The target is the C-terminal domain-containing protein of the bacterial ATP-dependent RNA helicase HrpB family, and the sequence here may cover just one domain. The site spans strands, loops and neighboring helices, mixing hydrophobic patches with charged side chains.

Target sequence: MCEVLWGMLSYGQQQEVRSIAPSHITVPAGSEIRLEYRLGTEAPVLRVRLQECFGLADTPAVDRGRRPVLMELLSPGFKPVQLTSDLRSFWSGTYFEVRKELRRRYPKHSWPENPLEAEAVRGVQKRR

Starting antibody Fv: VH: QVQLVQSGAEVKKPGSSVKVSCKASGYTSILEIINWVRQAPGQGLEWMGWIIPGNSSPYYNPKFKGRVTITADKSTSTAYMELSSLRSEDTAVYYCARGDLEYTMLYWGQGTTVTVSS VL: DIVMTQSPDSLAVSLGERATINCRSSQSLVGSDGYNLLEWYQQKPGQPPKLLIYKASNRASGVPDRFSGSGSGTDFTLTISSLQAEDVAVYYCFHGITPIPTFGGGTKVEIK

Numbering is sequential along each chain. Antibody residues are marked heavy or light, and all others are the target's. Every structure and effect described here comes from computational prediction, with nothing measured.

What happens with heavy p.Leu31Gly + light p.Gly31Ile, in CDR-H1 and CDR-L1? Computed binding goes down sharply, and the starting design remains the running best. Heavy Leu31 rests against Val81, Val98 and Glu101, while light Gly31 only grazes Pro76 and Phe78. The mutant cannot be placed reliably, so its contacts are unknown. Losing the leucine's hydrophobic surface is a plausible cause, but the added isoleucine could also be responsible.

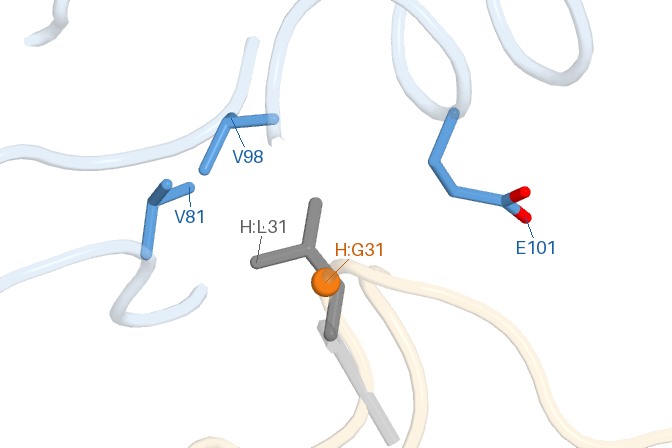
Heavy p.Leu31Gly beside Val81, Val98 and Glu101, with the old residue gray, the new one orange and the target's residues blue. Here and below, any dashes link polar atoms that lie close in one sampled model; some don't hold up in repeat predictions, and the text doesn't count them.

How does light p.Gly96Asp, in CDR-L3, fare? It is predicted to be beneficial and is carried forward. The glycine hardly reaches Phe78 and Lys79, whereas the aspartate forms a salt bridge with Lys79 and hydrogen-bonds to Arg47 through its backbone. Pairing the lysine's charge probably helps, though the whole pose also shifts. Heavy Tyr27 gains a hydrogen bond to Glu101 and heavy Leu31 reaches Leu102, while heavy Asn55 loses its bond to the Val81 backbone.

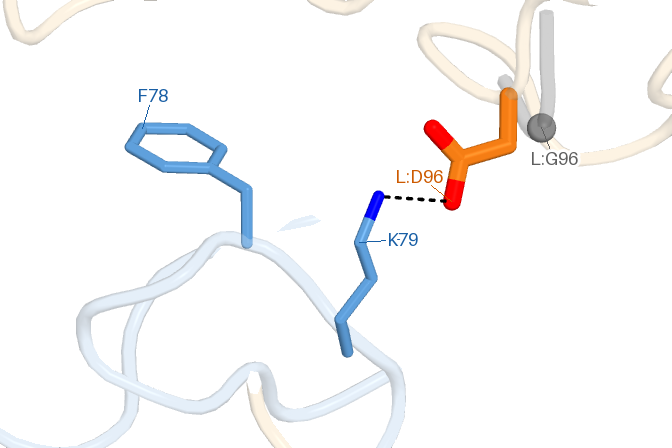
Light p.Gly96Asp with Phe78 and Lys79, the old binder overlaid on the new pose.

And light p.Thr98Ile, two residues along the same loop? This design ranks far lower and is dropped. The threonine only brushes Glu36 and Arg47, while the isoleucine lies against Glu72. Across the interface, heavy Leu101 loses its packing and backbone hydrogen bond with Ser75, and heavy Glu102 no longer packs against Tyr106. A hydrocarbon next to a carboxylate may be a poor trade for those CDR-H3 contacts.

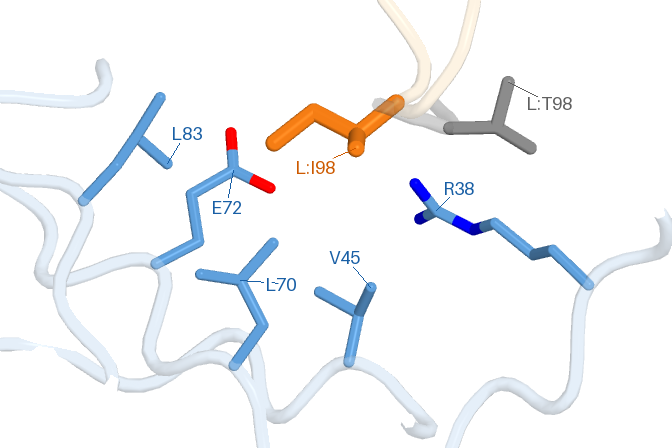
Light p.Thr98Ile near Arg38, Val45, Leu70, Glu72 and Leu83, the old binder overlaid on the new pose.

What does light p.Pro99Ser do, next door in CDR-L3? Computed binding goes up, and the serine joins light Asp96 in the running best. Proline leans on Glu36, Val45 and Arg47 but cannot donate a hydrogen bond. Serine keeps the Val45 contact, bonds to Glu36 through its backbone, and bonds to both Glu36 and Arg38 through its hydroxyl. Heavy Tyr59 and light Ile100 also engage Arg38. This polar network seems to outweigh the lost bond between heavy Tyr27 and Glu101.

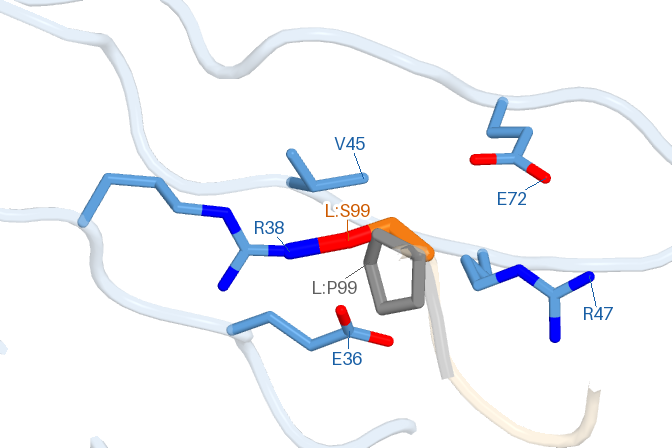
Light p.Pro99Ser among Glu36, Arg38, Val45, Arg47 and Glu72.

What comes of heavy p.Thr104Asp + light p.Ser99Pro, in CDR-H3 and CDR-L3? The pair is computed to be strongly unfavorable and is not kept. Heavy position 104 exchanges a hydrogen bond to Lys79 for a salt bridge, while the restored proline gives up the serine's bonds to Glu36 and Arg38. The previous round suggests that the proline explains part of the drop. The aspartate might also crowd negative charge around a lysine already paired with light Asp96, but its own effect is not isolated.

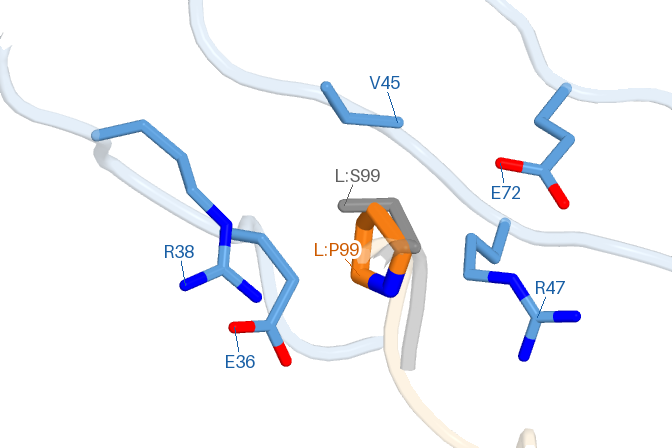
Light p.Ser99Pro among Glu36, Arg38, Val45, Arg47 and Glu72.

Suppose CDR-H2 and CDR-L1 each gain a charge, through heavy p.Asn55Asp + light p.Ser32Lys? The result is predicted to bind worse, so the running best stands. Heavy position 55 hydrogen-bonds to Gln82 either way. Light Ser32 skims Arg49, Glu52 and Phe78, whereas the longer lysine touches Ile33 and bonds to the Glu32 backbone. These contacts do not explain the decline.

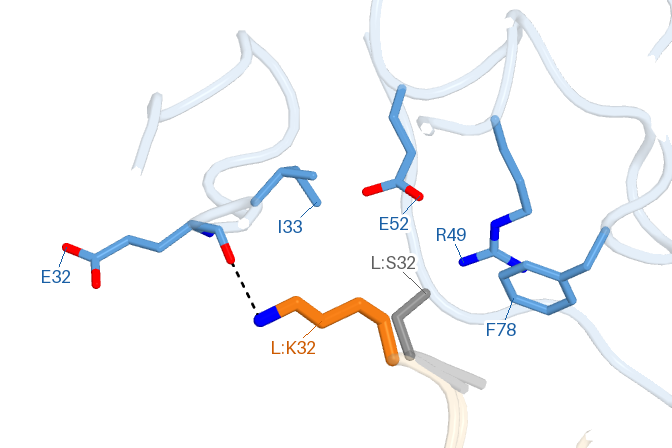
Light p.Ser32Lys with Glu32, Ile33, Arg49, Glu52 and Phe78.

Where does light p.Asp33Leu + light p.Thr98Tyr land? It ranks far lower and is set aside. In CDR-L1, the aspartate touches Phe78, and the leucine adds Arg49 and Arg122. In CDR-L3, the tyrosine keeps the threonine's contact with Glu36 and adds Arg34, but neighboring light Ser99 loses its bond to Arg38. Bulky, largely nonpolar groups may suit these charged surroundings poorly, as light Ile98 also suggests, though the blame cannot be divided.

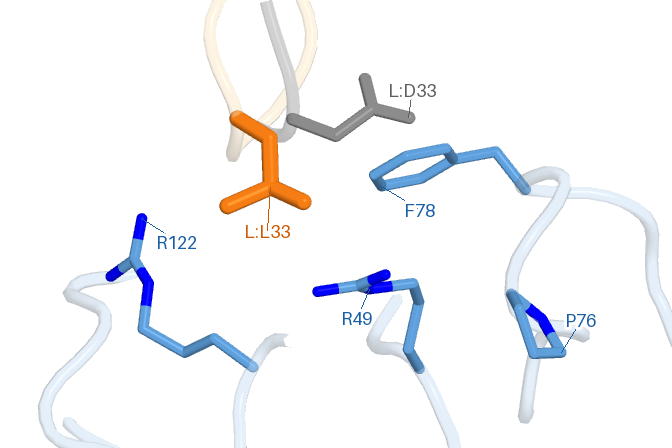
Light p.Asp33Leu with Arg49, Pro76, Phe78 and Arg122.

What about light p.Asp33His + light p.Ser99Asn, in the same two loops? Computed binding goes down, and neither mutation is retained. The histidine sits against Phe78 as the aspartate does. The asparagine preserves the backbone bond to Glu36 and the bond to Arg38, and adds contact with Arg47, but lacks the serine's side-chain bond to Glu36. Either that loss or the removal of a negative charge could matter.

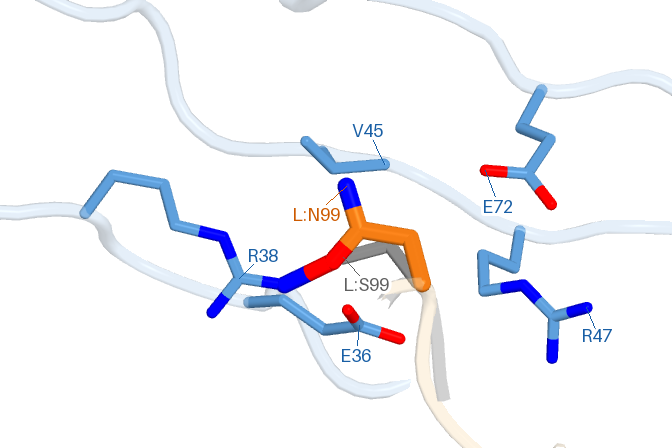
Light p.Ser99Asn among Glu36, Arg38, Val45, Arg47 and Glu72.

What is the effect of a longer acid in CDR-L3, light p.Asp96Glu? It is predicted to be neutral, and the aspartate stays. Glutamate keeps both the Lys79 salt bridge and the backbone bond to Arg47, while CDR-H2 contacts reshuffle around Pro80, Val81 and Gln82. Charge appears to count for more than exact length here, perhaps because a flexible lysine can meet either acid.

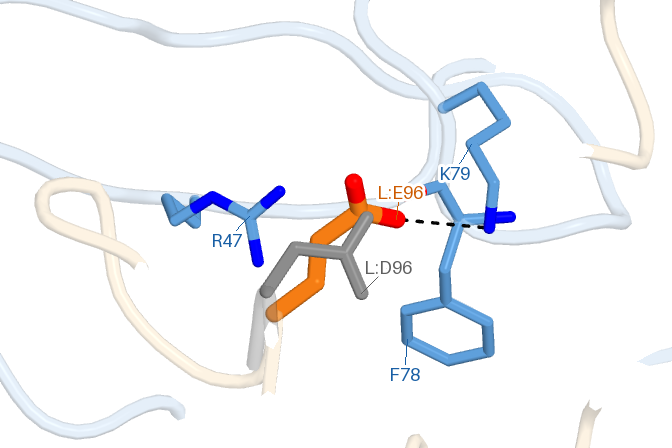
Light p.Asp96Glu with Arg47, Phe78 and Lys79.

How does the design respond to light p.Ser32Gln + light p.Ser99Phe? The combination is predicted to be deleterious, so both serines remain. In CDR-L1, the glutamine makes firmer contact than serine, resting on Ile33 and Phe78. In CDR-L3, the phenylalanine retains Val45 and the backbone bond to Glu36, but its ring cannot replace the hydroxyl's bonds to Glu36 and Arg38. Heavy Trp50 and heavy Tyr59 also lose some packing. The ring is a likely culprit, although it is not tested alone.

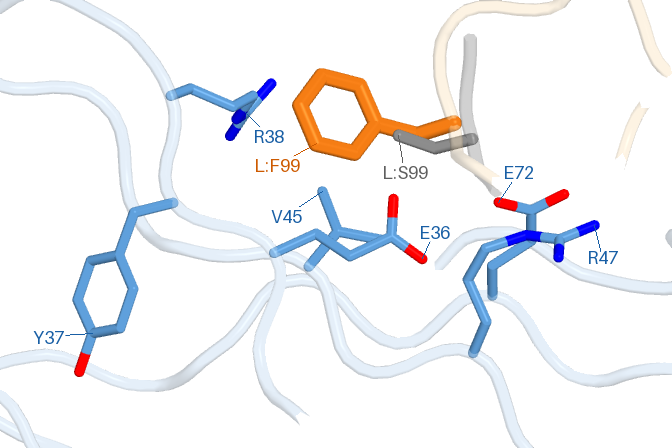
Light p.Ser99Phe among Glu36, Tyr37, Arg38, Val45, Arg47 and Glu72.

What does light p.Ser99Asn do by itself? It is predicted to bind worse and is discarded. Again the side-chain bond to Glu36 disappears, as does heavy Tyr59's contact with Val45, while the Arg38 bond survives. The asparagine is thus enough to cause a decline without the histidine. Serine's short hydroxyl seems better shaped for bridging Glu36 and Arg38 than a longer amide.

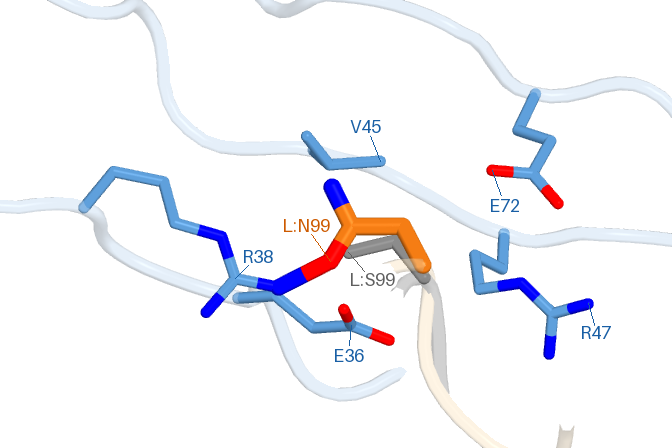
Light p.Ser99Asn with Glu36, Arg38, Val45, Arg47 and Glu72 around it.

What follows from heavy p.Tyr103Thr + light p.Gly31Ala, in CDR-H3 and CDR-L1? This design ranks higher and becomes the running best. Heavy position 103 has only glancing contact with Lys79, before and after. Light Gly31 has no consistent partner, but the alanine settles against Phe78. Light Tyr35 joins it there, light Asp33 forms a salt bridge with Arg49, and light Lys55 meets Gly77. A snugger light-chain fit around Phe78 may explain the gain, though neither mutation can claim it alone.

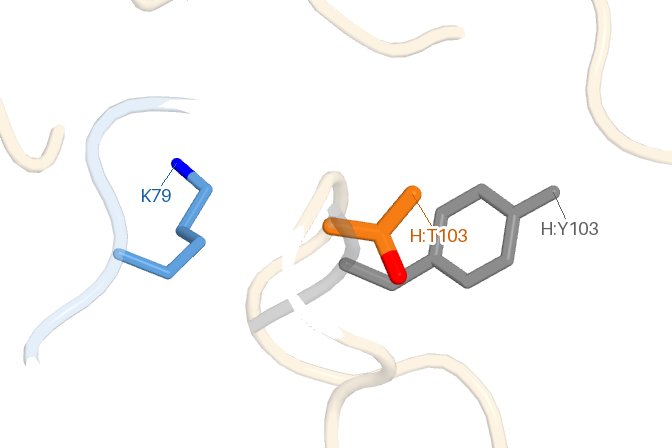
Heavy p.Tyr103Thr beside Lys79.

What if a branch moves in CDR-H1, with heavy p.Ile33Leu? Computed binding is essentially unchanged, and the isoleucine is kept. Both isomers lie against Pro80, so either seems to supply the surface that its ring needs. Light Tyr35 loses its contact with Phe78 at no evident net cost.

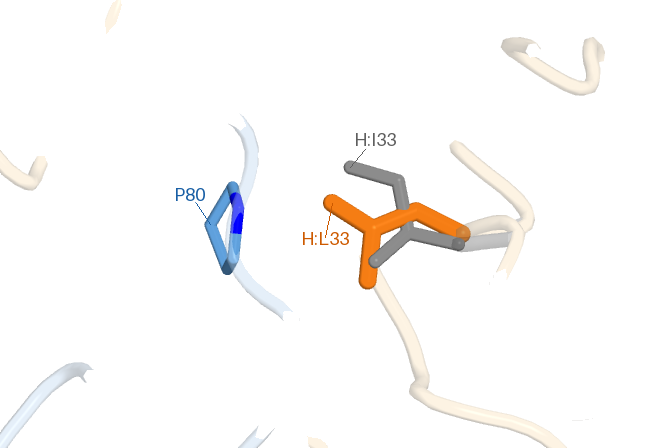
Heavy p.Ile33Leu beside Pro80.

And removing a methyl group in CDR-H3, with heavy p.Thr104Ser? The design ranks about the same, leaving the running best as it is. The threonine's hydrogen bond to Lys79 fades to a faint contact, while heavy Lys65 gains a salt bridge with Glu42. That bridge may compensate, or the hydrogen bond may add little when Lys79 already has an acidic partner.

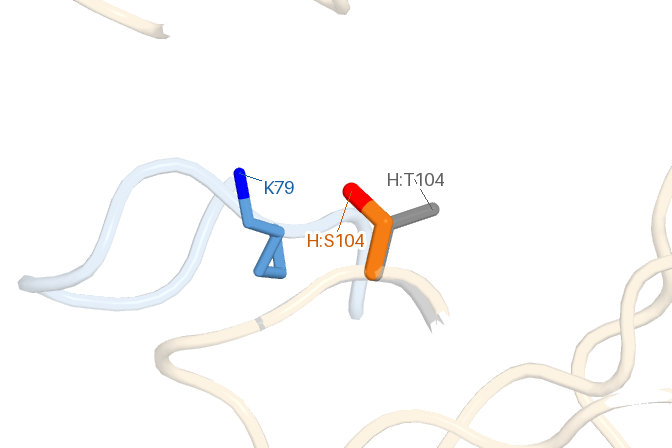
Heavy p.Thr104Ser beside Lys79.

How does heavy p.Ile52Asp, in CDR-H2, compare? It is computed to be unfavorable and is left behind. The isoleucine covers Val81 and Gln82, whereas the aspartate offers only a hydrogen bond to Gln82. Heavy Tyr59 also loses its bond to Arg38, although some packing appears elsewhere. One new hydrogen bond probably cannot repay the lost hydrophobic contact and the cost of partly burying a charge.

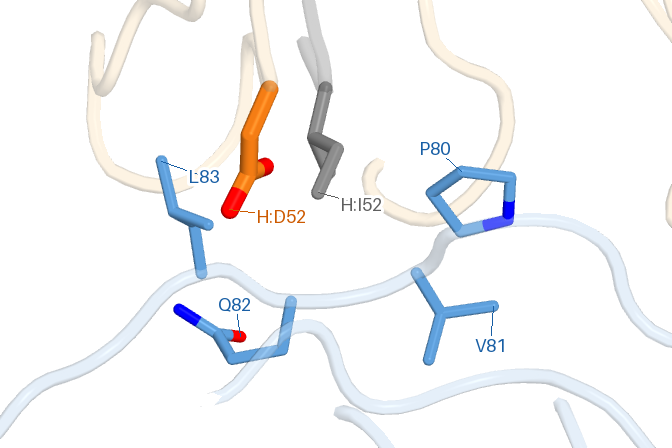
Heavy p.Ile52Asp with Pro80, Val81, Gln82 and Leu83.

What should we expect of heavy p.Ile33Thr + light p.Ser32Ile, in CDR-H1 and CDR-L1? Together they are predicted to be neutral, and they are not adopted. The threonine, branched like the residue it replaces, still meets Pro80. The new light-chain isoleucine trades the serine's marginal contacts for the target's Ser31, Ile33 and Arg122. Both mutations may be tolerated, or their effects may cancel.

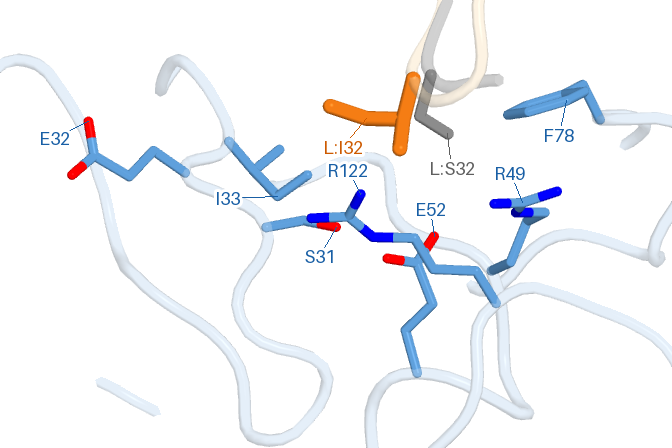
Light p.Ser32Ile with the target's Ser31, Glu32, Ile33, Arg49, Glu52, Phe78 and Arg122.

The best design overall carries heavy p.Tyr103Thr + light p.Gly31Ala + light p.Gly96Asp + light p.Pro99Ser. It is predicted to bind far better than the start, and its interface is modelled with confidence.

Its sequence: VH: QVQLVQSGAEVKKPGSSVKVSCKASGYTSILEIINWVRQAPGQGLEWMGWIIPGNSSPYYNPKFKGRVTITADKSTSTAYMELSSLRSEDTAVYYCARGDLETTMLYWGQGTTVTVSS VL: DIVMTQSPDSLAVSLGERATINCRSSQSLVASDGYNLLEWYQQKPGQPPKLLIYKASNRASGVPDRFSGSGSGTDFTLTISSLQAEDVAVYYCFHDITSIPTFGGGTKVEIK

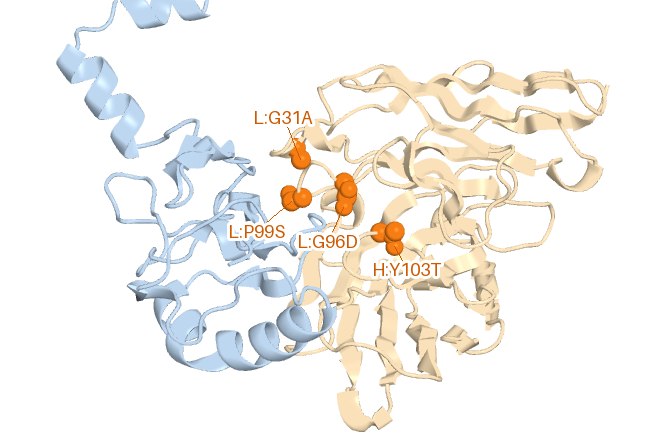
The final complex, with the target pale blue, the binder pale orange and the side chains that differ from the start as orange spheres.

So what does this target want? The predictions favor well-matched polar partners in CDR-L3: an acid of either length at light 96 for Lys79, and serine at light 99 to bridge Glu36 and Arg38. They also favor light Ala31 together with heavy Thr103, in a design where CDR-L1 gathers around Phe78 and light Asp33 pairs with Arg49.

On the heavy chain, they favor hydrophobic cover for Val81 from heavy Ile52 and probably heavy Leu31, which also reaches the helix at Val98 and Leu102. Heavy Trp50 on Pro80 and Leu83, and heavy Leu101 on Arg105 and Tyr106, support the modelled interface but are never mutated. Heavy 33 and heavy 104 accept conservative substitutions.

The predictions disfavor isoleucine in place of light Thr98, proline or asparagine at light 99, and aspartate at heavy 52. Aromatic rings at light 98 or light 99 and glycine at heavy 31 also look risky, though that evidence comes only from paired mutations. Across this site, extra contact alone is a poor guide to computed binding, and a side chain's size and chemistry need to fit the residues it faces.